Let us begin with a tryptophan. It sits in a helix of our target, the HigA family addiction module antidote protein from Sutterella, and loops from both chains of an antibody Fv converge on it. All the structures and binding outcomes here are computed, not measured.

Here is the target: MAQQNKGKGRSRRSGSGSTKGQNTLQHPGAVLAQILEDTPTALAAKWFSLSEAELLAVLEGRAPMTAAMAQQAGAVFGTGSAPWLEMQSAWDAAHAETNAPQH

And here is the starting binder: VH: QVQLVQSGAEVKKPGASVKVSCKASGYSFGFSTMNWMRQAPGQGLEWMGWIKNYTGETTYADKFQGRVTFTLDTSISTAYMELSRLRSDDTAVYYCAREYLGYRGLDYWGQGTLVTVSS VL: DVVMTQSPLSLPVTLGQPASISCRSSQSLVDSAGLNMLHWYLQKPGQSPQLLIYLASYRRSGVPDRFSGSGSGTDFTLKISRVEAEDVGVYYCMQNLELPLTFGQGTKLEIK

H: and L: mark the binder's heavy and light chains, target residues have no prefix, and numbering runs sequentially along each chain.

Our tryptophan is W47, touched by H:L101, H:Y103, L:L35 and L:L55. The site also offers L43, an acidic loop carrying E37 and D38, and a hydrophobic patch around I35 and W84. We judge each mutation against the current lead, initially the starting design.

In trial 1, H:Y103W is expected to leave affinity intact. This CDR-H3 tyrosine lies against W47 and V76; tryptophan keeps W47 and trades V76 for T39. The binder shifts, with gains and losses elsewhere that seem to balance, and we keep tyrosine.

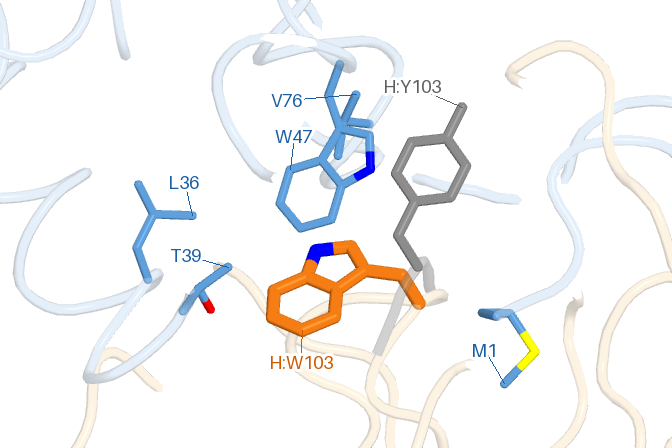
H:Y103W with the old side chain in gray, the new in orange, and target residues including T39, W47 and V76 in blue. Only one of the repeated predictions is pictured each time, with dashes for its possible hydrogen bonds; some don't hold up in repeat predictions, and the text doesn't count them.

With H:G102V, trial 2, the binder is predicted to grip about as tightly as the current lead. Glycine only grazes M1, Q3 and V76. Valine settles against V76, but that extra nonpolar contact apparently adds little, so glycine stays.

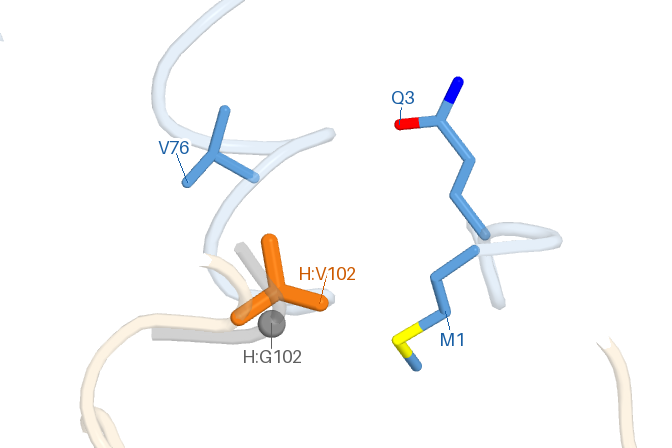
H:G102V beside M1, Q3 and V76.

Trial 3, H:G102A, likely ties on predicted binding. Alanine just brushes V76. Elsewhere, H:R104 gains a salt bridge to D38 and L:N96 a backbone hydrogen bond to A2, without earning the mutation a place.

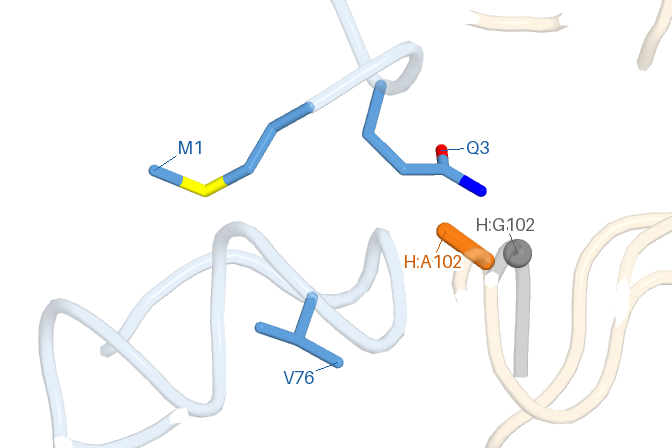
H:G102A beside M1, Q3 and V76.

Trial 4 takes us to CDR-L1, where L:M37F is expected to leave affinity much as it is. Methionine hardly reaches M1 and A2, and in a shifted pose phenylalanine finds no lasting partner. There seems little here to lose.

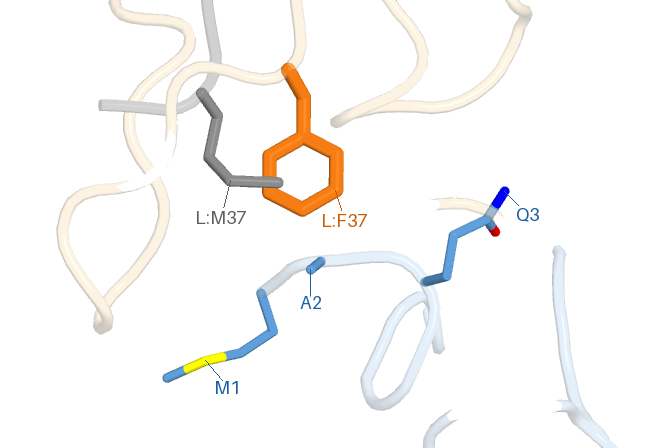
L:M37F with the target's M1, A2 and Q3.

Once L:S61A is made in trial 5, the modelled grip is about as tight as the current lead's. This CDR-L2 serine hydrogen-bonds to D38. Alanine lacks the hydroxyl, but the binder moves so that it rests on D38 and forms a backbone hydrogen bond, which may compensate.

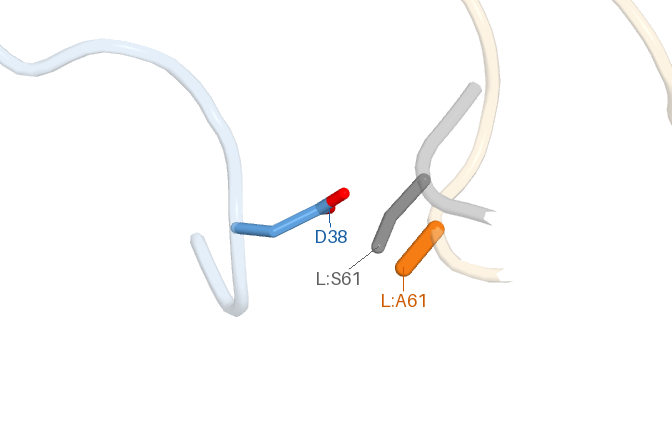
L:S61A next to D38.

In trial 6, H:R104Q likely loses on predicted binding. This CDR-H3 arginine forms a salt bridge with E37 and hydrogen-bonds to T39 and the backbone of I35 and L36. With glutamine, the binder cannot be placed reliably. We can only infer that a shorter, neutral side chain serves this oxygen-rich stretch less well.

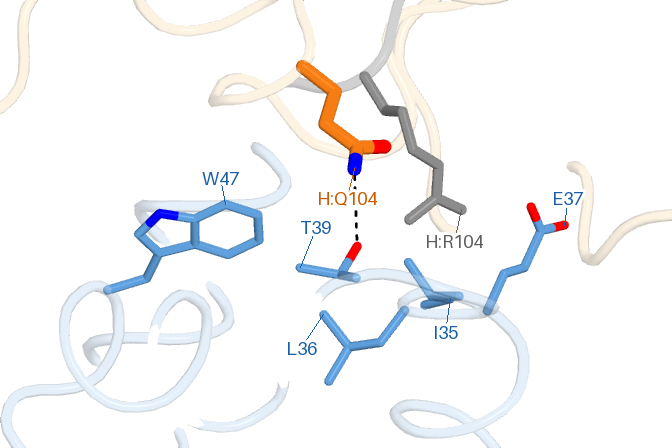
H:R104Q among I35, L36, E37 and T39.

Trial 7, H:W50N in CDR-H2, is expected to preserve affinity. Tryptophan leans on Q3 and Q4, whereas asparagine only skims Q4. The binder resettles, H:Y54 reaches T79, and H:R104 switches its salt bridge from E37 to D38, while hydrogen bonds to I35 and D38 disappear. The large ring appears dispensable, but our current lead is still the starting design.

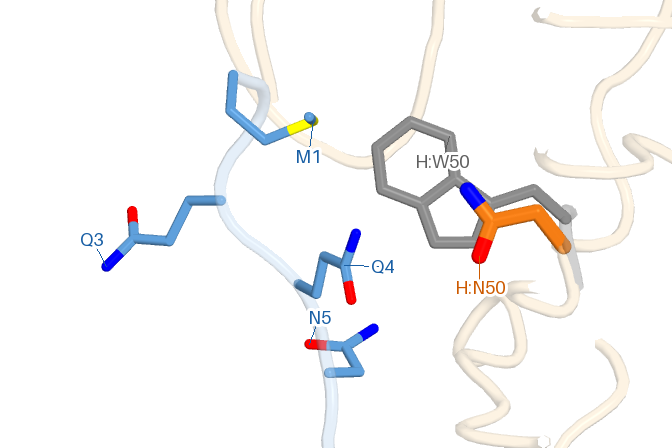
H:W50N near Q3, Q4 and N5.

With H:F31R, trial 8, the binder is predicted to grip more loosely. This CDR-H1 phenylalanine nestles among V31, I35, P83, W84 and M87. The arginine variant gives no trustworthy pose, but the cost of burying a charge in such a greasy patch is a plausible explanation.

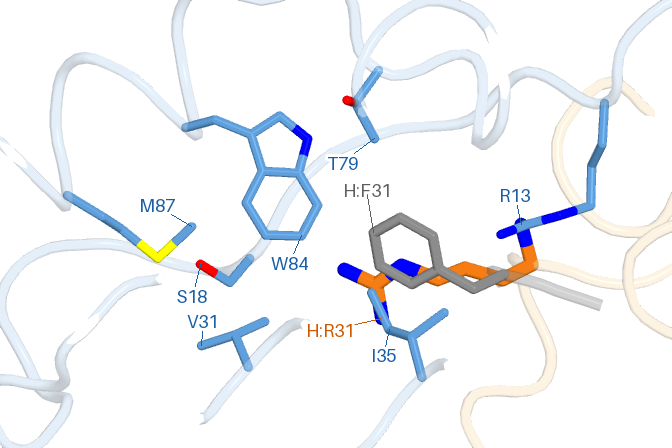
H:F31R with V31, I35, W84 and M87.

Trial 9, L:M37L, comes out as a likely tie in computed binding. The pose changes, and leucine, like phenylalanine before it, makes no stable contact where methionine grazes M1 and A2. Methionine stays.

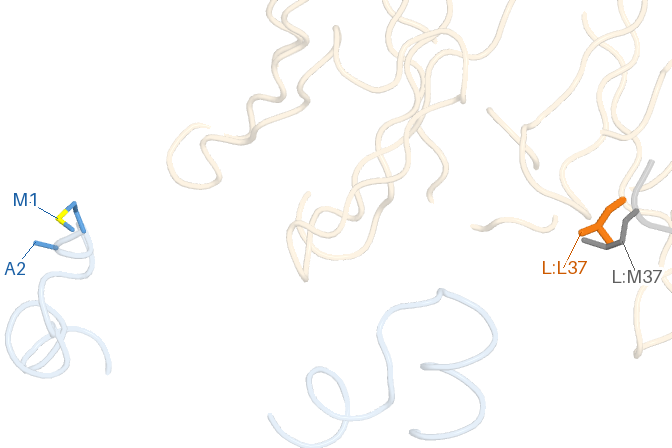
L:M37L with M1 and A2.

In trial 10, H:S28L is expected to raise affinity greatly. Serine, in CDR-H1, scarcely meets V31 and Q34; leucine lies against Q34 and I35, plausibly extending the hydrophobic cover beside H:F31. The binder also moves: H:L101 gains I35 and L36, and H:Y54 gains T79, while H:R104 gives up its E37 salt bridge and its bonds to the target backbone. This becomes the current lead.

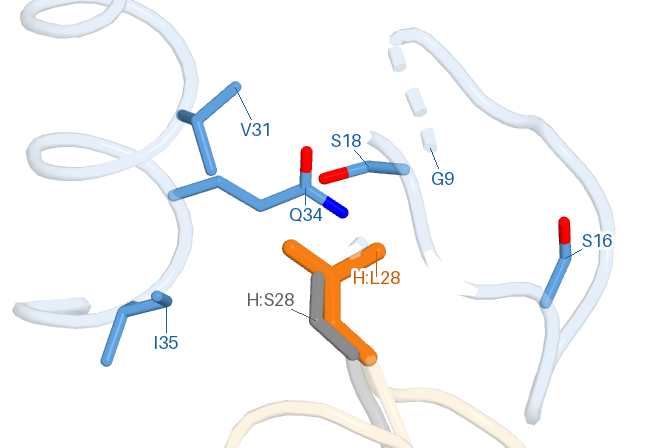
H:S28L beside V31, Q34 and I35.

Add L:A33L in trial 11, and the predicted grip stays about the same. Alanine, in CDR-L1, is at the fringe of K46, and leucine reaches W47 in a shifted pose. Touching our tryptophan is evidently not enough by itself, and alanine remains.

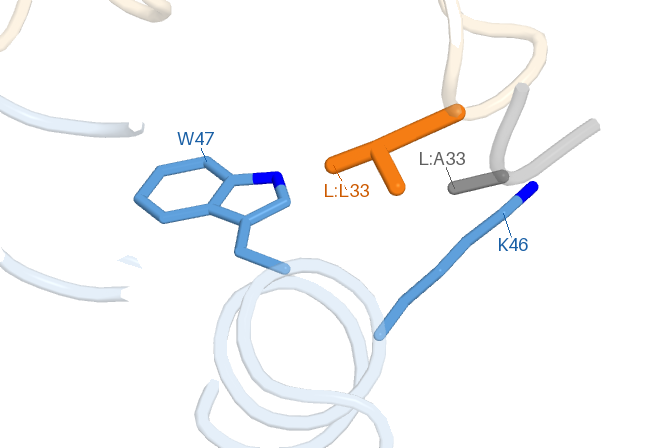
L:A33L near K46 and W47.

Against the current lead, trial 12's L:Y58L likely loses heavily on predicted binding. The CDR-L2 tyrosine rests on L43, while leucine makes only glancing contact with P40 and L43. As the binder shifts, H:L28 slips from Q34 and I35 to V31, and H:Y100 leaves E37, although H:R104 regains its salt bridge there. The broad ring may brace the whole arrangement, so we keep it.

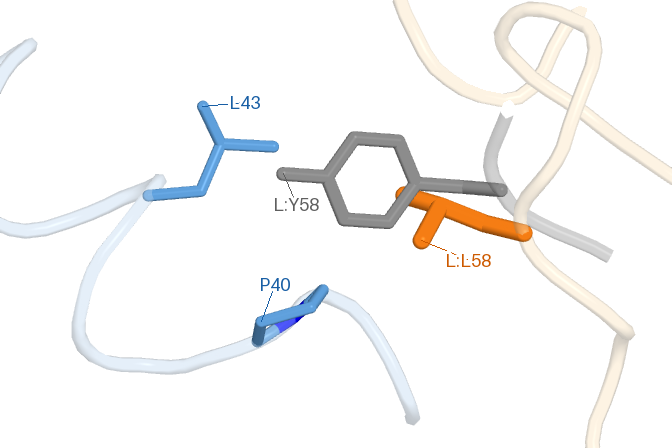
L:Y58L with P40 and L43.

In trial 13, H:L101G is expected to raise affinity by a large margin. Leucine contacts I35, L36, W47 and F77, and glycine merely brushes V76 and F77. So why the gain? Consider the neighbors. In the new pose, H:G102 makes a backbone-to-backbone hydrogen bond with V76, and H:R104 recovers the backbone of I35 and L36 while losing a salt bridge to D38. Glycine's small size and flexibility probably let CDR-H3 seat more closely. The current lead is now H:S28L/H:L101G.

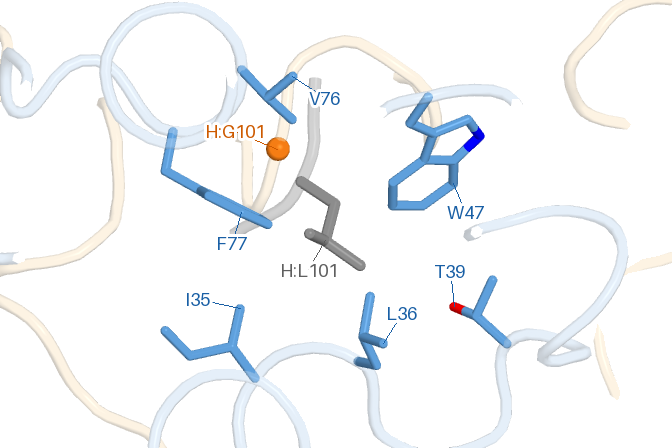
H:L101G among I35, L36, W47, V76 and F77.

Trial 14 makes H:Y103W in this background, and the binder is predicted to hold more loosely. Tyrosine touches M1, W47 and V76. Tryptophan spreads over L36, T39, W47, V76 and F77 and hydrogen-bonds to T39, but the bond between H:G102 and V76 is lost. The starting design lacks that bond, which may be why the same mutation is neutral there. Tyrosine stays.

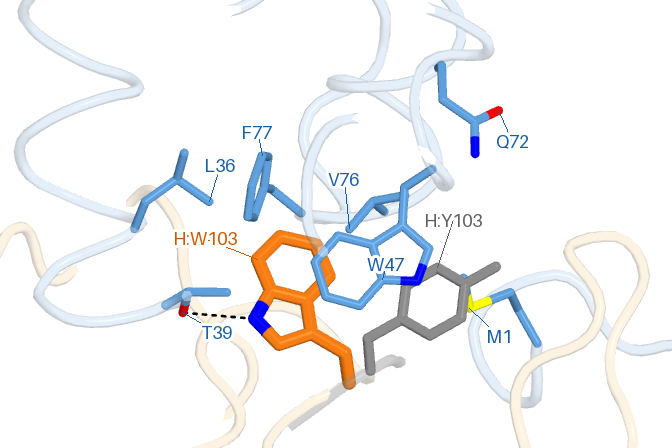
H:Y103W among L36, T39, W47, V76 and F77.

Trial 15 returns to L:S61A, which likely ties with the current lead on predicted binding. Serine's hydrogen bond to D38 gives way to a faint contact. With no replacement bond this time, the tie suggests that the hydroxyl contributes little. The mutation is not carried forward.

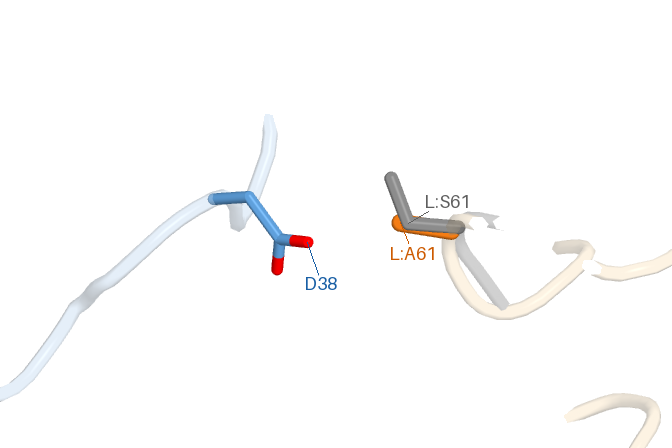
L:S61A next to D38.

Our best design overall is therefore H:S28L/H:L101G, predicted to bind far better than the start: VH: QVQLVQSGAEVKKPGASVKVSCKASGYLFGFSTMNWMRQAPGQGLEWMGWIKNYTGETTYADKFQGRVTFTLDTSISTAYMELSRLRSDDTAVYYCAREYGGYRGLDYWGQGTLVTVSS VL: DVVMTQSPLSLPVTLGQPASISCRSSQSLVDSAGLNMLHWYLQKPGQSPQLLIYLASYRRSGVPDRFSGSGSGTDFTLKISRVEAEDVGVYYCMQNLELPLTFGQGTKLEIK

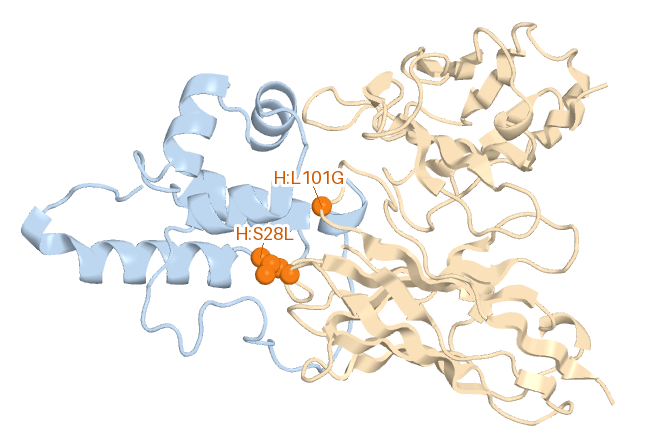
The whole final complex, target pale blue and binder pale orange, with orange spheres marking the changes H:S28L/H:L101G.

So what does this target want? The predictions favor hydrophobic side chains around I35, with leucine at H:28 and phenylalanine at H:31, and an aromatic tyrosine at L:58 against L43. In CDR-H3, they favor glycine at H:101, apparently to let the backbone meet V76, tyrosine at H:103 against W47, and arginine at H:104, donating hydrogen bonds to T39 and the nearby backbone.

They tolerate the substitutions tried at H:50, H:102, L:33, L:37 and L:61, though only L:61 is tested after glycine arrives at H:101. They argue against arginine in the hydrophobic patch, glutamine at H:104, leucine at L:58, and extra bulk at H:101 or H:103, where added side-chain contact seems to come at the price of hydrogen bonds to the target's backbone.